An isoleucine on one of the target's helices lies at the heart of this site, with three side chains of the starting nanobody gathered around it. The target is a GIY-YIG domain-containing protein from Bacteroidota.

Target sequence: MKETIKPISIEIKGKTLESAYSVYIVVVYYGSKKYFYIGQTGDTKAISARSPFYRISAHLSYYAKSSQNQIFEGMADLLGKTYSDRESMENILKESTIQIHSFPVIAFSYKTKEANDLDTHHNHRKIVLKIEKAAIKWLAKHKKEHFILNKNYNKIPQNCVDVLSEDSHFIQITQFLQKLIDSENPLETK

Starting nanobody: QVQLVESGGGSVQAGGSLRLSCAASGSIFSDSELGWFRQAPGKEREGVAALRHFFSITYYANSVKGRFTVSLDNAKNTVYLQMNSLKPEDTALYYCAARYLGARSPLDEGFVGYWGQGTQVTVSA

Predicted starting complex, target first:
Amino acid sequence: MKETIKPISIEIKGKTLESAYSVYIVVVYYGSKKYFYIGQTGDTKAISARSPFYRISAHLSYYAKSSQNQIFEGMADLLGKTYSDRESMENILKESTIQIHSFPVIAFSYKTKEANDLDTHHNHRKIVLKIEKAAIKWLAKHKKEHFILNKNYNKIPQNCVDVLSEDSHFIQITQFLQKLIDSENPLETK
Amino acid sequence: QVQLVESGGGSVQAGGSLRLSCAASGSIFSDSELGWFRQAPGKEREGVAALRHFFSITYYANSVKGRFTVSLDNAKNTVYLQMNSLKPEDTALYYCAARYLGARSPLDEGFVGYWGQGTQVTVSA
Repeated sequence: MKETIKPISIEIKGKTLESAYSVYIVVVYYGSKKYFYIGQTGDTKAISARSPFYRISAHLSYYAKSSQNQIFEGMADLLGKTYSDRESMENILKESTIQIHSFPVIAFSYKTKEANDLDTHHNHRKIVLKIEKAAIKWLAKHKKEHFILNKNYNKIPQNCVDVLSEDSHFIQITQFLQKLIDSENPLETK
Repeated sequence: QVQLVESGGGSVQAGGSLRLSCAASGSIFSDSELGWFRQAPGKEREGVAALRHFFSITYYANSVKGRFTVSLDNAKNTVYLQMNSLKPEDTALYYCAARYLGARSPLDEGFVGYWGQGTQVTVSA
């Protein structure tokens, strides 16, 4: 008998690649639990701020130890698995659903004056770094039975949240996080 | 209804100092980036300084760096522009402005949602 090759396909809307200083949320659904990772974009050396989509492959790399693999290294720790055990990590991945949500906090353009202004770039990065840190701390207080994959999240002082409590972007991000915490697990839908 | 109210303009000799104030309504103060623009006679309006106030992040035009300082008082919903070492070239009508959050260009008037009425600053030689 002759087997037919069938494609496995993904669709990516082009606007998800739009450049911005962003804060992003990765949610790994595994079993009945949610595993959260919060990151930001804004290059430390070049005046550049790209969509977190350019970093998806690094986040999904489950077989190489690096600072970019916090998601699956963190999941291995929480599940009592050895991260270097490729079979165990592949089985976790196959049973998971992974979502990424990006908040373009500050628009970026390679063709404007700010693209050539290092001081402006660093200030924009500081904004998203402060939001990232505050969002992680907020999540630690509101996560219920779910998990945070960011390392050392319990060392973040509450003042990081308090100073941003009236910021419109921070409010929108925490409202979205609350919806994710409260929502139905997509692995349990028909 | 007036949503941004400037004060503190006036005349001063070169080398002098002035402090401008801008009182904002509470919703504008929390939902905007506040800043200062100016327009000299015969010139286009230009951004001077801006503040992302909950983050304590400031932006300055190159022509005023080291001489001007933007600051805020959250309790009073007020932003200030401290102008030191004033030059005749600083003579202009100074506007308080509320900019939309997340605009890529902090000193670009194209992203301003609300303007104050303006306060005159005159620097004599």

All structures and binding effects here are computed, not measured. Numbering runs sequentially along each chain rather than by an antibody scheme. Each candidate swaps binder residues in the baseline, the best design so far.

## Candidate 1

Y59W+Y100V would impair predicted recognition of the target. True?

Not true; recognition is predicted to improve, and both swaps enter the baseline. In CDR2, Y59 rests against target T120, N123 and H124, hydrogen-bonding to H124. The larger W59 bonds to T120 instead and reaches I127. Position 100 makes no lasting contact either way, but neither swap can be credited alone.

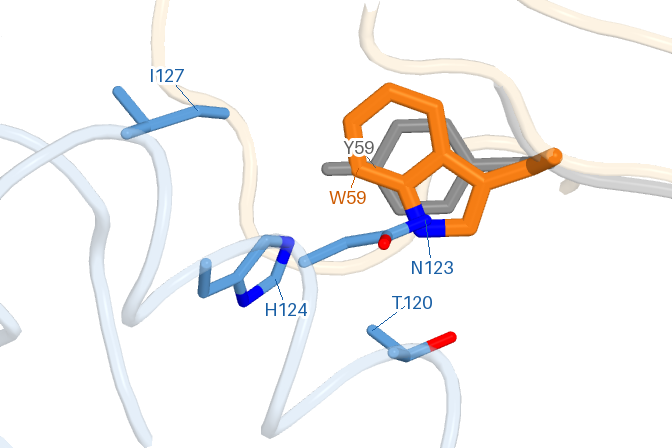
Y59W beside target T120, N123, H124 and I127, with the old side chain gray, the new one orange and target residues blue. Throughout, dashed lines are the polar contacts of just the one model drawn; a bond that most other predictions lack is treated as absent in the text.

## Candidate 2

Does F55A+L101G+R104I+S105Y make a weaker predicted binder?

Yes, far weaker, with no reliable pose to inspect. The baseline's F55 nestles among target I127, K130, I131, L164 and D167, a largely greasy patch that alanine probably cannot fill. The CDR3 swaps also remove side chains touching target H169, A107 and E114, so the cause is uncertain.

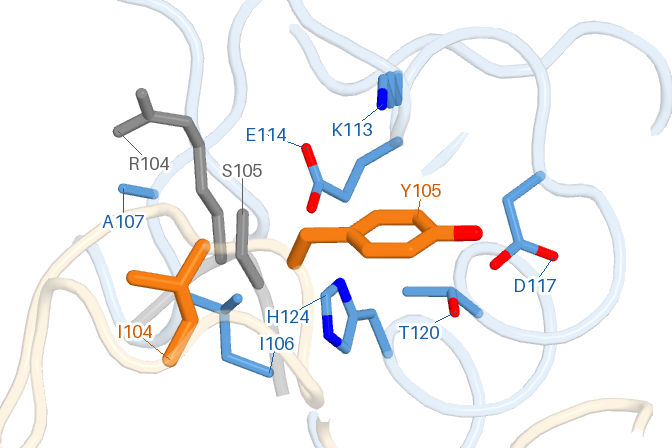
R104I+S105Y overlaid on the baseline's pose, near target A107 and E114.

## Candidate 3

Is R52Y+F54A a help, a hindrance or neither for modelled binding?

A major hindrance, leaving the binder's placement uncertain. Binder R52 forms a salt bridge with target D167, while F54 lies against E166 and D167. Tyrosine lacks the charge and alanine the ring, and either loss could matter.

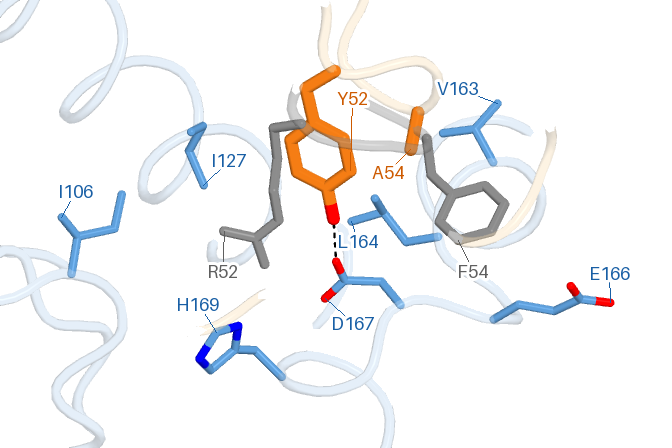
R52Y+F54A near target I127, E166 and D167.

## Candidate 4

Predicted verdict on F54G+W59Y?

Highly detrimental, and no dependable pose emerges. Tyrosine already works at 59 in the starting design, so suspicion falls on glycine, which leaves no side chain to cover target E166 and D167.

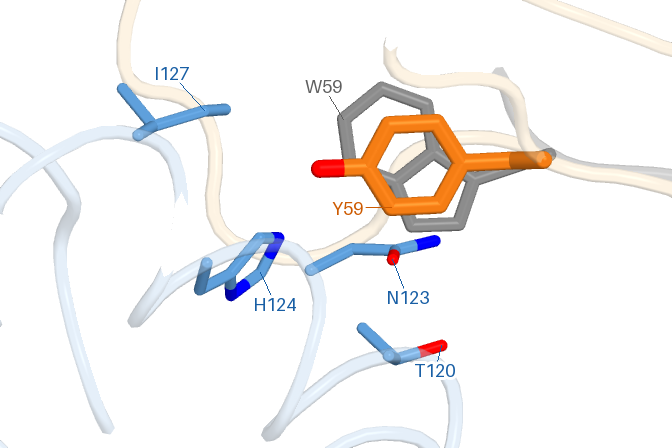
W59Y near target T120, N123, H124 and I127.

## Candidate 5

D31A+L101G+A103T+R104W would impair modelled recognition. True?

Not true; it is expected to improve, and all four swaps carry forward. Binder A103 only grazes the target, whereas T103 hydrogen-bonds to the P104 backbone and fits against P104, I106 and A107. W104 trades arginine's packing on A107 and T112 for backbone-to-backbone bonds with V105 and A107. G101 gives up leucine's packing on H169, and its backbone bonds to H169 and Q172. Position 31 still just brushes S168.

Elsewhere, binder G102 shifts its bond from A107 to H169, F111 meets A107, W59 moves from T120 to H124, and K65 loses its salt bridge with D119. Pairing CDR3 along the target's strand plausibly explains the gain, though no swap is isolated.

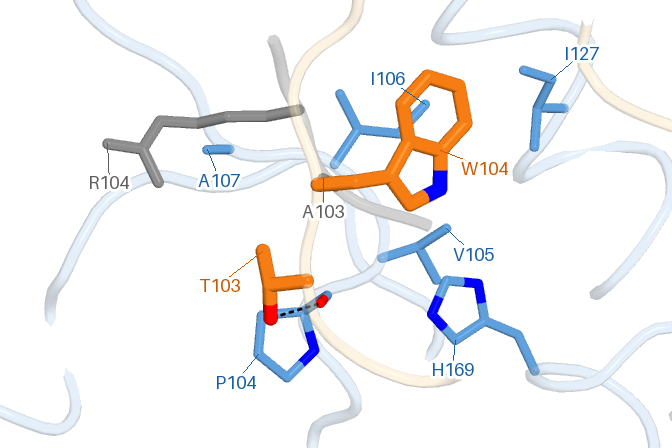
R104W+A103T beside target P104, V105, I106 and A107, with the earlier binder overlaid on the candidate's pose.

## Candidate 6

Would A31M+I57S+G101S+S105K weaken predicted binding?

Yes, greatly, and the pose becomes unreliable. Serine may be too small and polar to replace binder I57 against target N123, K126 and I127. A side chain at 101 could also disturb glycine's backbone bonds, and K105 replaces a serine bonded to target E114.

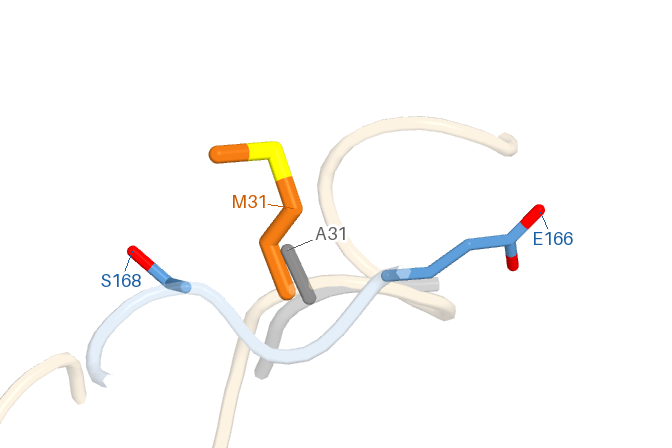
A31M overlaid on the baseline's pose, near target E166 and S168.

## Candidate 7

Should F55W help the computed binding, hinder it or do neither?

Hinder it. Tryptophan keeps phenylalanine's contacts with target I127, K130, I131 and L164, but hydrogen-bonds to D167 instead of packing against it. Binder F54 also loses D167. The bulkier ring seems to displace its neighbor, at a cost the new bond does not repay.

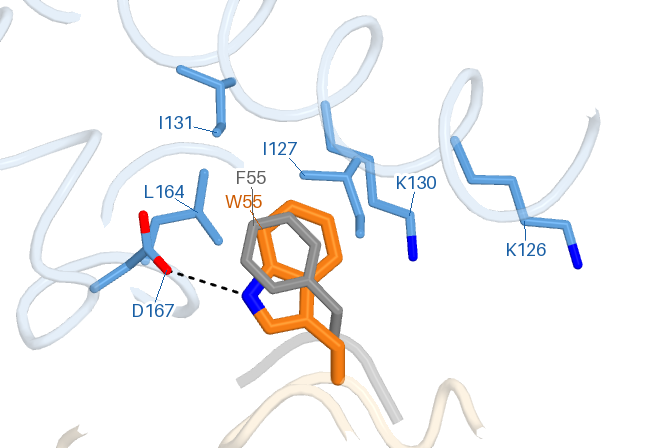
F55W among target I127, K130, I131, L164 and D167.

## Candidate 8

What is the predicted verdict on F55Y+I57V+W104E+F111G?

Severely detrimental, with no trustworthy placement. Y55 brings a hydroxyl to the greasy patch, V57 offers target I127 less surface, E104 puts a charge by the strand, and G111 removes the ring touching A107. Any of these might contribute.

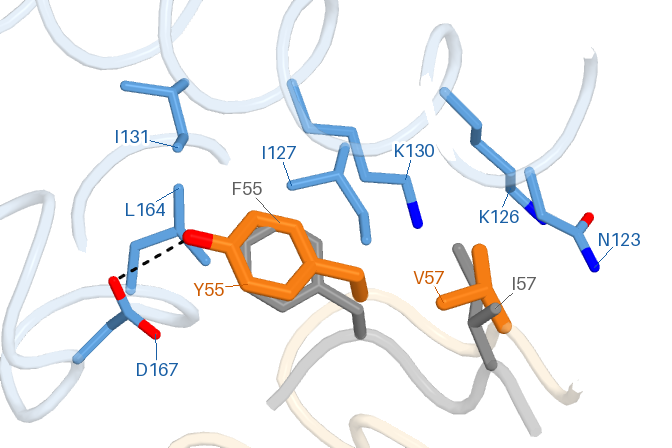
F55Y+I57V near target N123, I127, I131 and L164.

## Candidate 9

True or false: S30Y+F54Q+L107F+F111V would impair predicted recognition?

True, and heavily; the model finds no convincing pose. Binder S30 and L107 have little or no target contact. Losing the rings of F54, over target E166 and D167, and F111, on A107, is therefore the likelier cause.

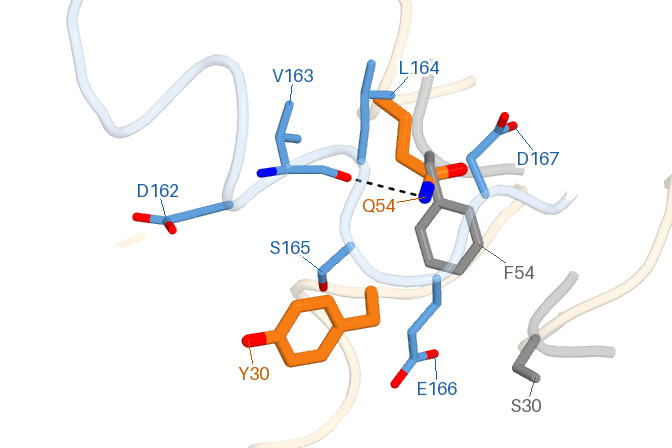
F54Q+S30Y near target E166 and D167.

## Candidate 10

Is the binder expected to be weaker with F54K+W59Y?

Yes, weaker. K54 forms a salt bridge with target E166 but loses phenylalanine's packing over E166 and D167. Y59 touches T120 and H124 without tryptophan's hydrogen bond or its contacts with N123 and I127. Binder I57 also slips off target K126.

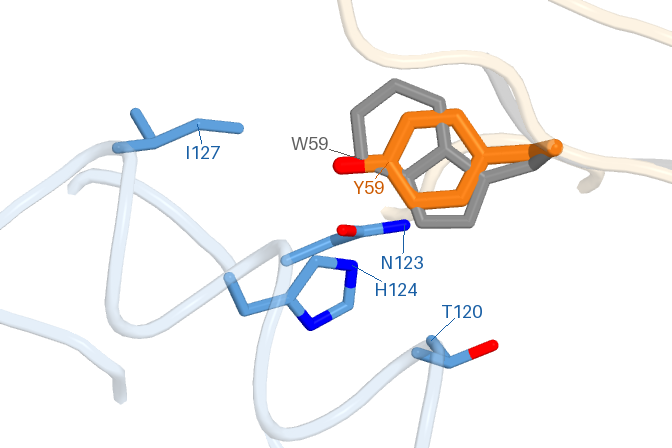
W59Y alongside target T120, N123, H124 and I127.

## Candidate 11

Is W59Y alone a predicted help, a hindrance or neither?

A help, and Y59 returns to the baseline. It keeps the hydrogen bond to target H124 and exchanges I127 for T120, although binder G101 loses its bond to H169. The contacts do not clearly explain the gain; the better ring may depend on the remodelled CDR3. Candidate 10 differs only by F54K, so its setback traces to lysine, despite that salt bridge.

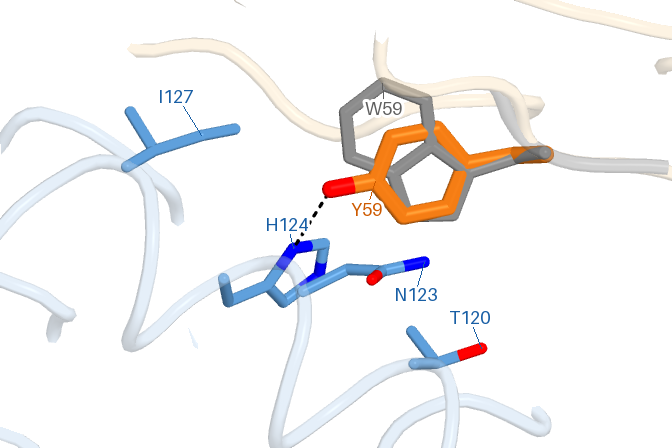
W59Y with target T120, N123, H124 and I127.

## Candidate 12

And the modelled verdict on P106A?

Detrimental. Binder P106 sits against target H124, which alanine hardly reaches, and a new contact between W104 and target I127 does not compensate. Proline's ring probably supplies both packing and a stiffer CDR3.

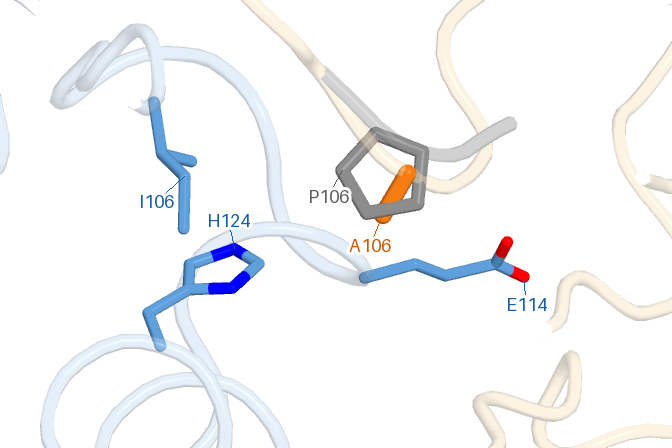
P106A near target I106, E114 and H124.

## Candidate 13

W104E+S105D would impair computed recognition. True?

True, drastically, and no credible pose remains. Binder W104 pairs with the target's strand and covers I106, while S105 skims A107 and E114. Two acidic side chains probably suit neither the nonpolar I106 nor the negative E114.

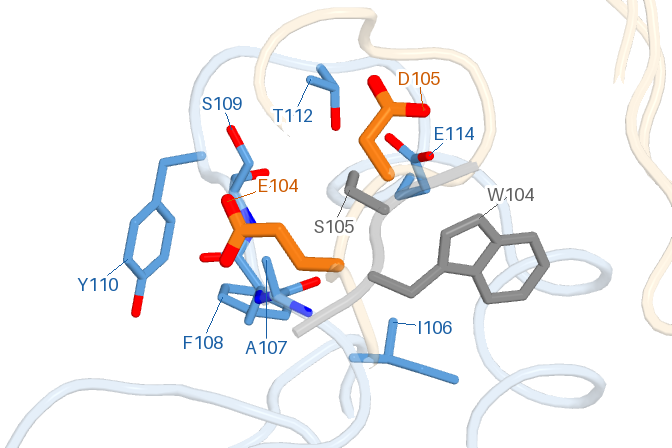
W104E+S105D overlaid on the baseline's pose, near target I106, A107 and E114.

## Candidate 14

Does Y59R+G102D+T103L+F111H give a weaker binder in the model?

Yes, much weaker, with its position unresolved. Leucine cannot make T103's side-chain bond to the target backbone, and aspartate may crowd G102's approach to H169. The rings at target H124 and A107 change too, so no single cause stands out.

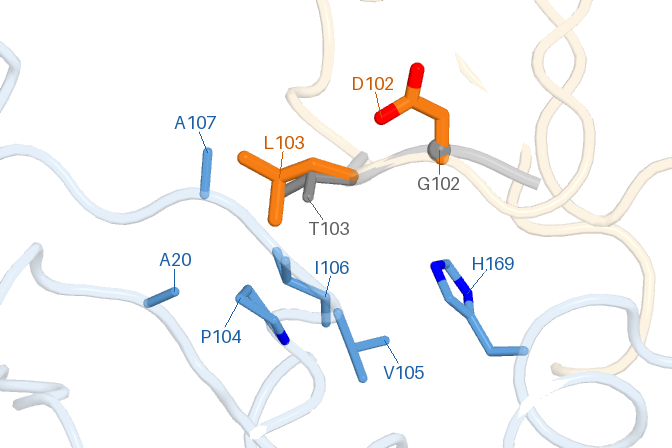
T103L+G102D near target P104, I106, A107 and H169.

## Candidate 15

For predicted binding, is S32Y+F54K+F55Y+D108S a help, a hindrance or neither?

A serious hindrance, lacking any firm pose. In CDR1, S32 hydrogen-bonds to target D167 and S168, where tyrosine may not fit. Both CDR2 phenylalanines are also replaced, one by the lysine already found unfavorable. Binder D108 has no lasting contact to lose.

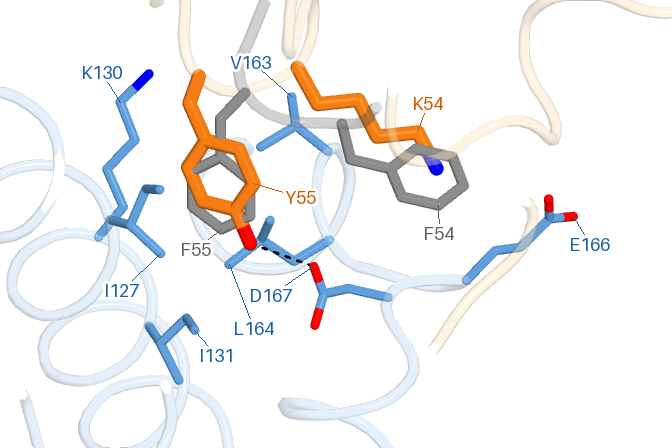
F55Y+F54K near target I127, I131, E166 and D167.

## What the target favors

Candidate 11 is the best overall, carrying D31A+Y100V+L101G+A103T+R104W. It is predicted to bind far better than the start, with moderate confidence in its interface.

Final sequence: QVQLVESGGGSVQAGGSLRLSCAASGSIFSASELGWFRQAPGKEREGVAALRHFFSITYYANSVKGRFTVSLDNAKNTVYLQMNSLKPEDTALYYCAARVGGTWSPLDEGFVGYWGQGTQVTVSA

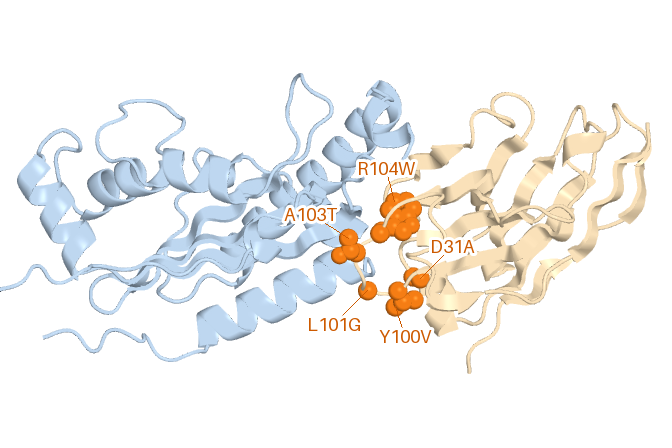
The final complex, target pale blue and binder pale orange, with side chains that differ from the start as orange spheres.

The predictions favor phenylalanine at binder 55 for the patch around target I127, phenylalanine at 54 over E166 and D167, tyrosine at 59 in the final setting, and proline at 106 against H124. Close comparisons support each choice.

With less direct support, they favor R52's positive charge and S32's small hydroxyl at target D167, hydrophobic I57 on the helix, and F111's ring on A107. In CDR3, they favor glycines at 101 and 102 followed by T103 and W104 along the target's strand.

They argue against enlarging F55 to tryptophan, trading F54's packing for a salt bridge, trimming P106 and, more tentatively, placing acidic residues at 104 and 105.